# Mutations in a nanobody against a BC1872 family protein

The target is a BC1872 family protein from Paenibacillus, possibly a single domain of it: MTREEILKLEGRLLDAAVAKHVMGWTDFTPIDPDYDFTVRANGRNSNYATSPDGKRTWFPVYHREISSAWEVLNKLIQLGMEINVGFYEKWDCAIDYRGTQYDEQAETAPEAICKASLLAVLGI

The starting nanobody, numbered sequentially rather than by an antibody scheme, is: EVQLVESGGGVVQPGGSLRLSCVASRIDLSDYSMAWYRQTPGNQRDWLATILPGGIEFYADSVKGRFTVSRDNAKNTVYLQMNSLRPEDTALYYCRDLKYKYWGQGTLVTVSS

Computed backbone of the complex, before any changes:
Amino acid sequence: MTREEILKLEGRLLDAAVAKHVMGWTDFTPIDPDYDFTVRANGRNSNYATSPDGKRTWFPVYHREISSAWEVLNKLIQLGMEINVGFYEKWDCAIDYRGTQYDEQAETAPEAICKASLLAVLGI
Amino acid sequence: EVQLVESGGGVVQPGGSLRLSCVASRIDLSDYSMAWYRQTPGNQRDWLATILPGGIEFYADSVKGRFTVSRDNAKNTVYLQMNSLRPEDTALYYCRDLKYKYWGQGTLVTVSS
Repeated sequence: MTREEILKLEGRLLDAAVAKHVMGWTDFTPIDPDYDFTVRANGRNSNYATSPDGKRTWFPVYHREISSAWEVLNKLIQLGMEINVGFYEKWDCAIDYRGTQYDEQAETAPEAICKASLLAVLGI
Repeated sequence: EVQLVESGGGVVQPGGSLRLSCVASRIDLSDYSMAWYRQTPGNQRDWLATILPGGIEFYADSVKGRFTVSRDNAKNTVYLQMNSLRPEDTALYYCRDLKYKYWGQGTLVTVSS
């Protein structure tokens, strides 16, 4: 697993990775990259998992919804990370944890937050 | 034309192991999320596992702990290592890319005493 490979994640696949590794979601159904939230006629919902609170529901759209990305920031603060989110031509999320910096830029703040948080938690 | 080709299926006794391979042509699998499914006659295809770029893995509860998905980017190949096989694992196994949603032809796994 490399930094370059992680940075290729986009959309709901990025959300699934953040849900699993940053936010502690478990017991995933299939991930459907085409939809935020799916409801199937046969009851087999995609993009579903067990939240850290034990509820089965769709994992949040962390990469696009600012309120969901804000929850990622709160989690990182809880883990003792120092965070700066800013804009200069692009959105930047810089995380400092135990003397190591994890920086990532993206076209939107939620994307930058998601990618930087994933790199920081995985230590790459 | 993109093609996904599964192989490695066969007949195995309960408790045995098999490793399935999925080789892609004309796309670079390192950029794509790939998934394994299986199907028995008369039923829908069941999701088993997904592997993302970077090697992040997800599993269905029914196979968690017994099956492992992996990839070898140098060989443009995704694997499904199946351990502790049971008769109910008998099925046609497919790989699929999650971006273009191509399916392979499937490889048959039979677990029988």

Nothing here is measured in the laboratory; all structures and binding effects are computational predictions.

1. Would L52D disrupt predicted binding to the target? Yes, severely. In the starting design, which is the baseline until a mutant beats it, CDR2 residue L52 rests against the target's L9 and L13. With aspartate there, the complex cannot be modelled reliably. A charge among leucines probably loses both the nonpolar contact and its own surrounding water.

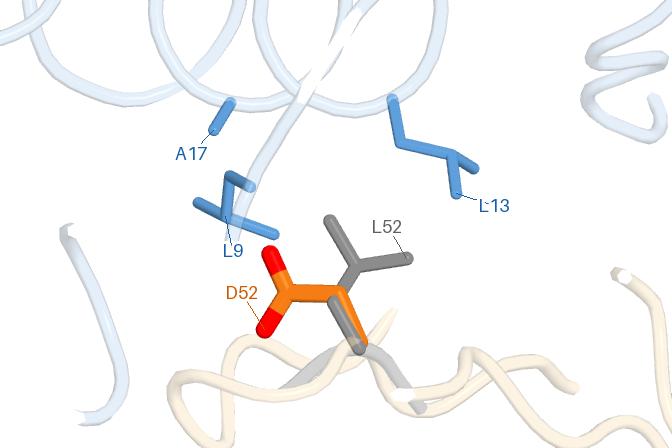
L52D is overlaid on the baseline pose near target L9, L13 and A17, with the old side chain gray, the new one orange and the target's residues blue. Throughout, dashed lines are the polar contacts of just the one model drawn; the text goes by what most predictions agree on, which may be fewer bonds.

2. Is the F58V mutant a predicted improvement over the baseline? No, it is a long step backward. The binder's F58, in CDR2, lies against target A16 and K20 in a helix and F28 and I31 in a loop. The mutant has no dependable binding position. Valine is still hydrophobic, but probably too short to span this patch.

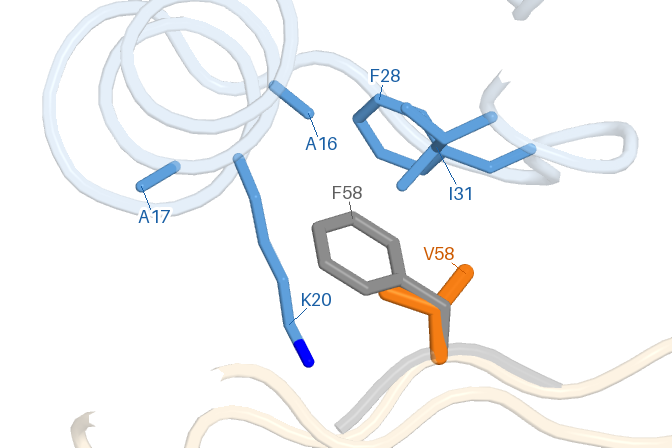
F58V is overlaid on the baseline pose among target A16, A17, K20, F28 and I31.

3. Would you agree that the Y59L mutant should bind better than the baseline? The prediction disagrees: they are about equal, and Y59 stays. Tyrosine and leucine at this CDR2 position both only graze the target's F28, so the ring and hydroxyl seem to add little to the interface.

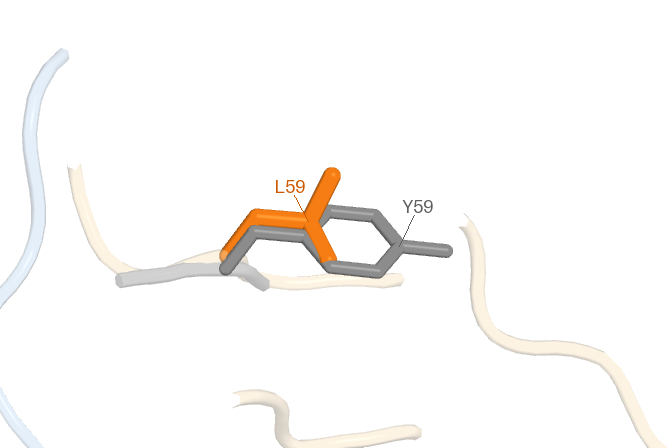
Y59L is shown with no target residue close enough to be drawn.

4. In what direction, if any, would F58A move predicted binding? Sharply downward. Alanine leaves only a methyl group where the binder's ring meets target A16, K20, F28 and I31, and no convincing complex emerges. Together with the valine result, this suggests that the site needs a large side chain to fill it.

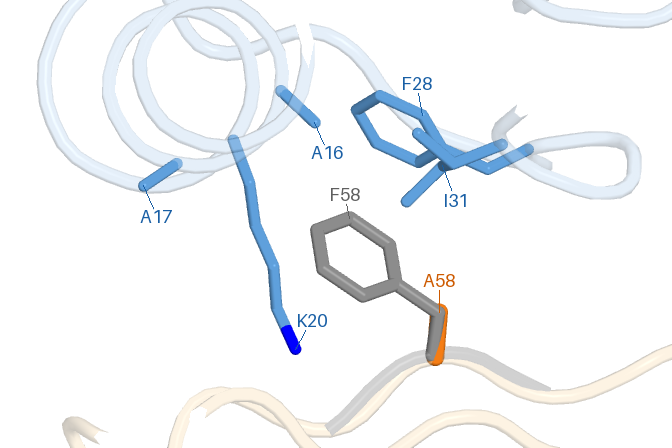
F58A is overlaid on the baseline pose among target A16, A17, K20, F28 and I31.

5. Does S30G improve predicted binding, or is it a liability? Neither; it is about neutral, and the baseline keeps S30. This CDR1 residue makes only glancing contact with the target's K8, as serine or as glycine, so its side chain appears dispensable here.

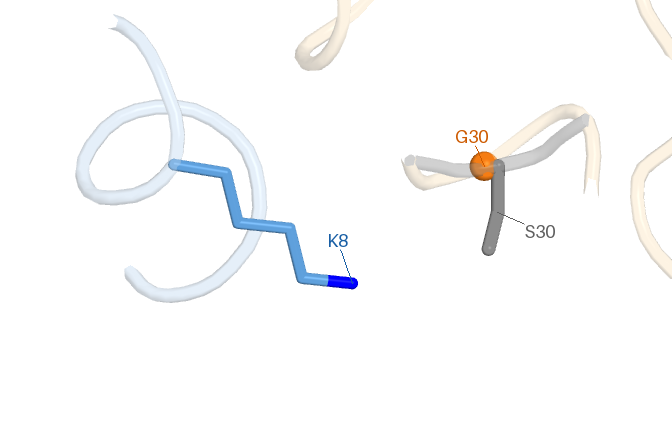
S30G is shown beside target K8.

6. Would S33V be expected to disrupt binding? Yes, badly. The binder's S33, in CDR1, sits against target L13, and with valine the placement of the nanobody becomes uncertain. A hydrophobic group might seem a good partner for leucine, but the branched side chain may need more room than there is.

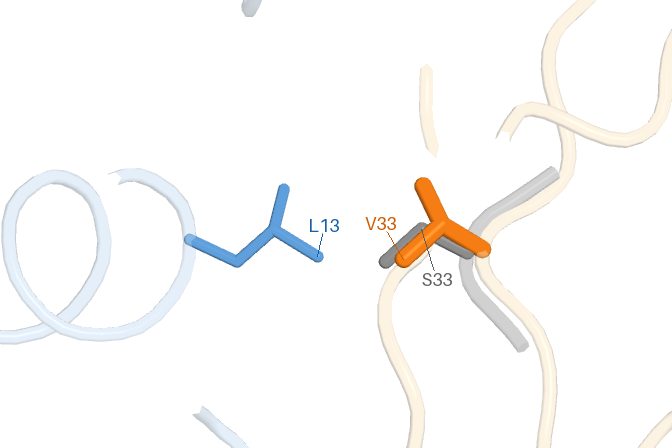
S33V is shown beside target L13.

7. Is the D31Q mutant predicted to improve on the baseline? No, it falls far behind. D31, in CDR1, lies against the target's K8 and forms a salt bridge with it. Glutamine is longer and neutral, and gives no trustworthy model of the complex. A short acid seems well matched to this lysine.

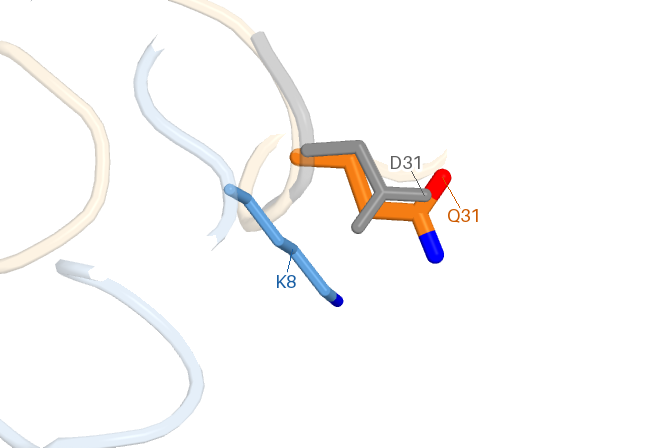
D31Q is shown beside target K8.

8. Is it fair to expect the I56F mutant to bind better than the baseline? No, it is predicted to bind far worse. The binder's I56, in CDR2, nestles among the target's helical residues I6, A17 and H21. With phenylalanine, no clear binding arrangement is found. The likely problem is a rigid ring too bulky for a space that suits isoleucine.

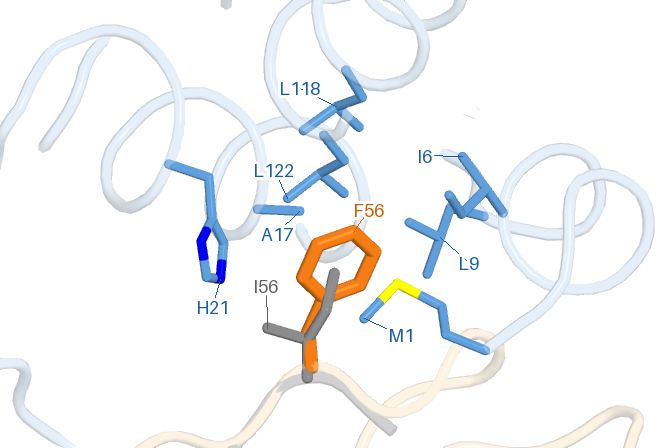
I56F is shown among target M1, I6, L9, A17, H21, L118 and L122.

9. Which way, if at all, would S33L move predicted binding? Steeply downward. Serine's contact with target L13 gives way to a complex that cannot be placed with confidence. Valine and leucine branch differently yet both fare badly, suggesting that binder position 33 needs serine's small size, its polarity, or both.

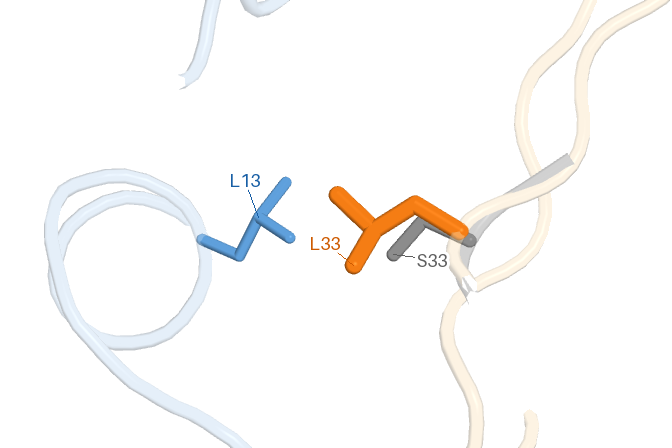
S33L is overlaid on the baseline pose beside target L13.

10. Does D31R help predicted binding, or is it a liability? It is a liability. A positive charge replaces the acid that pairs with target K8, and the modelled position is unreliable. Repulsion may contribute, but neutral glutamine fares worse still, so the shared loss of aspartate is the likelier cause. The contacts do not explain why arginine costs less.

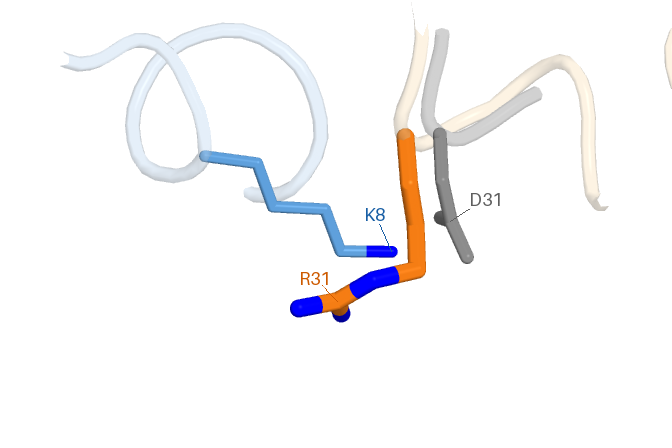
D31R is shown beside target K8.

11. Would L98E disrupt predicted binding? No, it enhances it, and this mutant becomes the baseline. L98, in CDR3, brushes the target's L13, I31 and P33, whereas glutamate brushes only P33. Elsewhere, the binder's S30 gains a hydrogen bond to target K8. Glutamate makes no strong contact itself, so the benefit may be indirect.

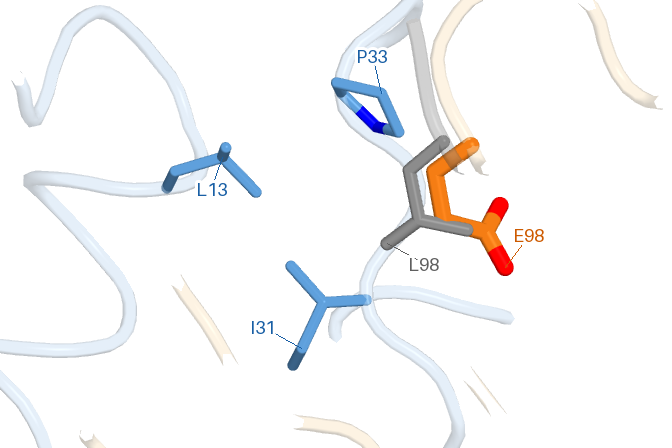
L98E is shown near target L13, I31 and P33.

12. Is the mutant combining P53L and G55D a predicted improvement over the baseline? Yes, and both CDR2 mutations are carried forward alongside E98. P53 contacts only target L9, while leucine reaches E5, K8 and L9. G55 skims target M1, while aspartate lies against it and hydrogen-bonds to its backbone, though close to the like charge of target E5. That glutamate gains a hydrogen bond from the binder's G54 backbone and a salt bridge with framework R71. The binder loses the S30 bond to K8 and the S33 contact with L13. A closer fit to the start of the target chain may outweigh these losses, but neither mutation can be credited alone.

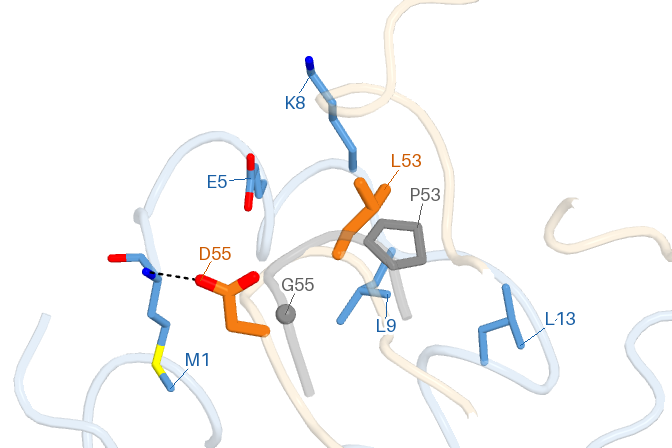
P53L and G55D are shown with target M1, E5, K8, L9 and L13.

13. Would you agree that a mutant with L53Y and F58L should outdo the baseline? The prediction disagrees: it is far worse. The binder's L53 fits against target E5, K8 and L9, and its F58 against A16, K20, F28 and I31; with both changed, no credible complex is obtained. Losing the ring at 58 fits the earlier results there, but tyrosine could also crowd position 53, and the effects cannot be separated.

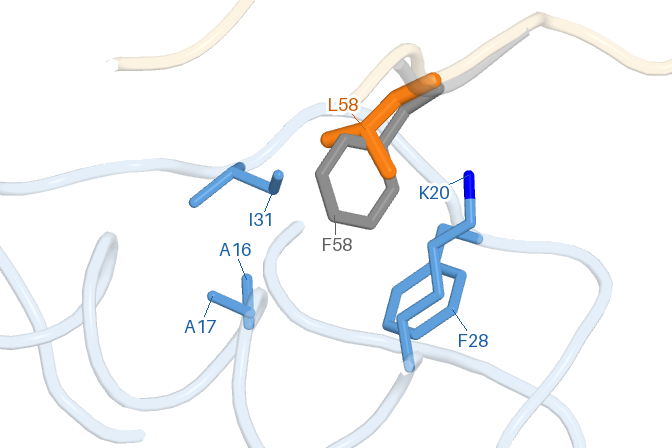
F58L is overlaid on the baseline pose among target A16, A17, K20, F28 and I31.

14. In what direction, if any, would L53V shift predicted binding? Downward. Valine keeps leucine's contacts with target E5 and K8 but no longer reaches L9. The hydrogen bonds from binder G54 to target E5 and from binder D55 to the target's M1 backbone also disappear. Leucine's extra length may help seat this whole stretch of CDR2.

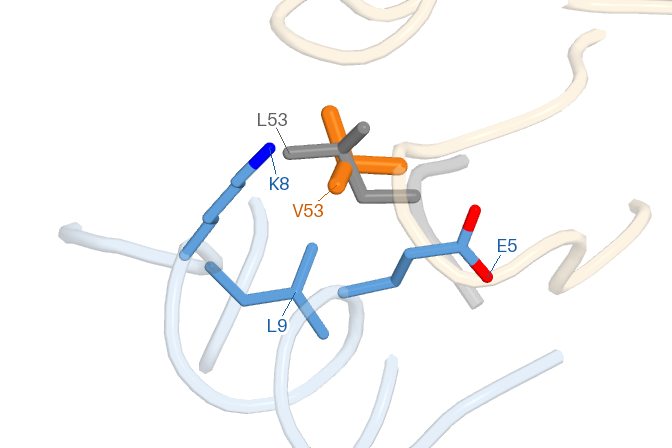
L53V is shown with target E5, K8 and L9.

15. Is G54L predicted to be an asset or a liability? A serious liability. The backbone of G54, in CDR2, hydrogen-bonds to the target's E5, and leucine leaves the binding arrangement unresolved. Having no side chain, glycine probably lets the loop approach closely, or turn in a way that other residues resist.

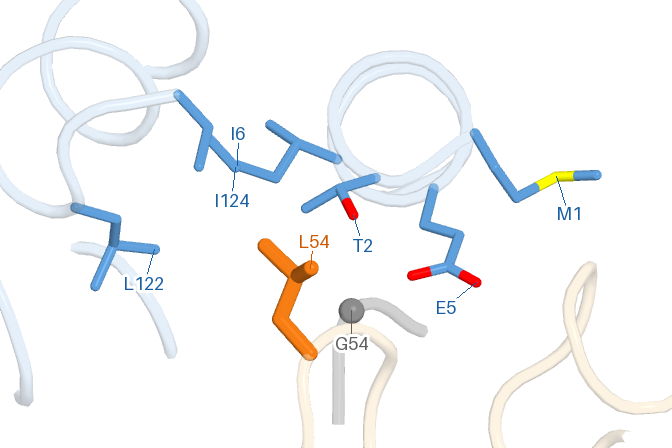
G54L is shown among target M1, T2, E5, I6, L122 and I124.

16. Would F58E together with E98I disrupt predicted binding? Yes, drastically. The binder trades its ring against target A16, K20, F28 and I31 for an acid, and its glutamate at the edge of target P33 for isoleucine. No reliable complex results. Although glutamate could in principle pair with K20, the patch is largely nonpolar, making F58E the likelier culprit; this mutant does not isolate it.

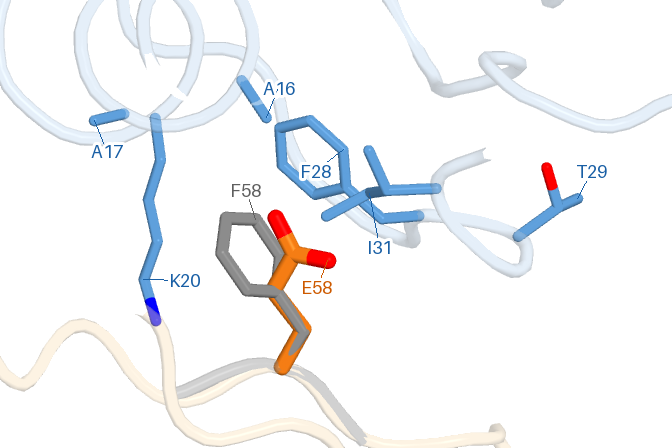
F58E is overlaid on the baseline pose among target A16, A17, K20, F28, T29 and I31.

17. Is the E98L mutant a predicted improvement over the baseline? Yes, and it becomes the new baseline. Glutamate only grazes target P33, while leucine restores light contact with target L13 and I31 as well. This reverses a mutation that helps in mutant 11, before the binder has L53 and D55. The preference at 98 may therefore depend on CDR2, although such faint contacts do not explain the switch.

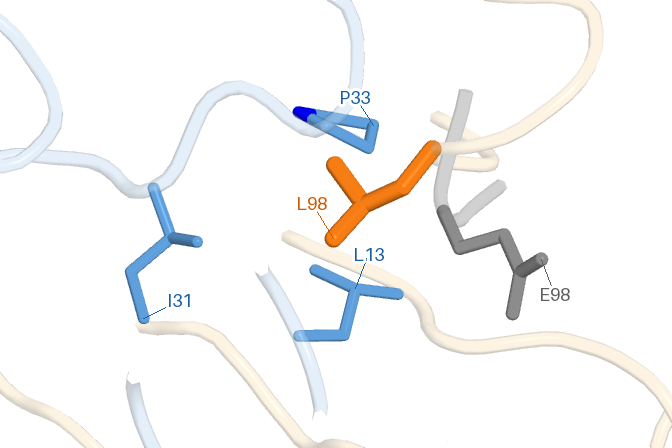
E98L is shown near target L13, I31 and P33.

The best design overall is mutant 17, which differs from the start only by P53L and G55D. It has a confidently modelled interface and is predicted to bind far better than the starting nanobody.

Its sequence is: EVQLVESGGGVVQPGGSLRLSCVASRIDLSDYSMAWYRQTPGNQRDWLATILLGDIEFYADSVKGRFTVSRDNAKNTVYLQMNSLRPEDTALYYCRDLKYKYWGQGTLVTVSS

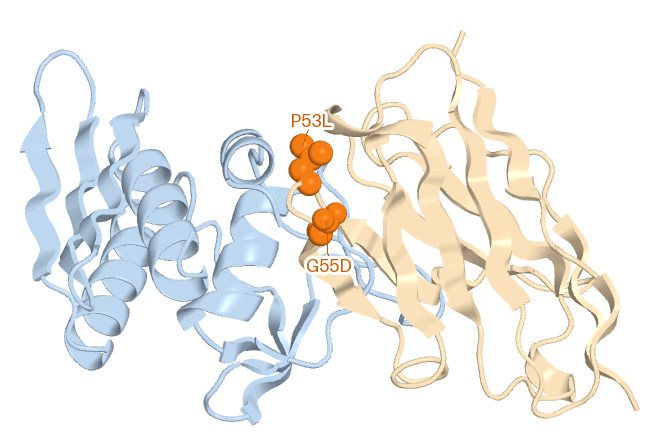
The whole final complex is shown with the target pale blue, the binder pale orange and the side chains that differ from the start as orange spheres.

What does this target want from a binder? The predictions favor a closely fitted, mostly hydrophobic CDR2: leucine at 52 against target L9 and L13, leucine at 53 across E5, K8 and L9, isoleucine at 56 among I6, A17 and H21, and phenylalanine at 58 spanning A16, K20, F28 and I31. Glycine at 54 bonds to target E5 through its backbone, and aspartate at 55, tested only alongside L53, lies against target M1.

Around this core, they favor aspartate at 31 to pair with target K8, and a small polar serine at 33. The final model also has binder R71 and N73 engaging target E5, D46 pairing with target R44, K101 pairing with target D32 and D34, and W47 resting on target T29 and P30, though no mutant tests these. Binder positions 30 and 59 tolerate the mutations tried, and leucine is preferred to glutamate at 98 once L53 and D55 are present.

The predictions argue against a charge at binder position 52, shortening 53 to valine, bulk at 54, an aromatic ring at 56, larger hydrophobic residues at 33, and giving up the acid at 31 or the ring at 58.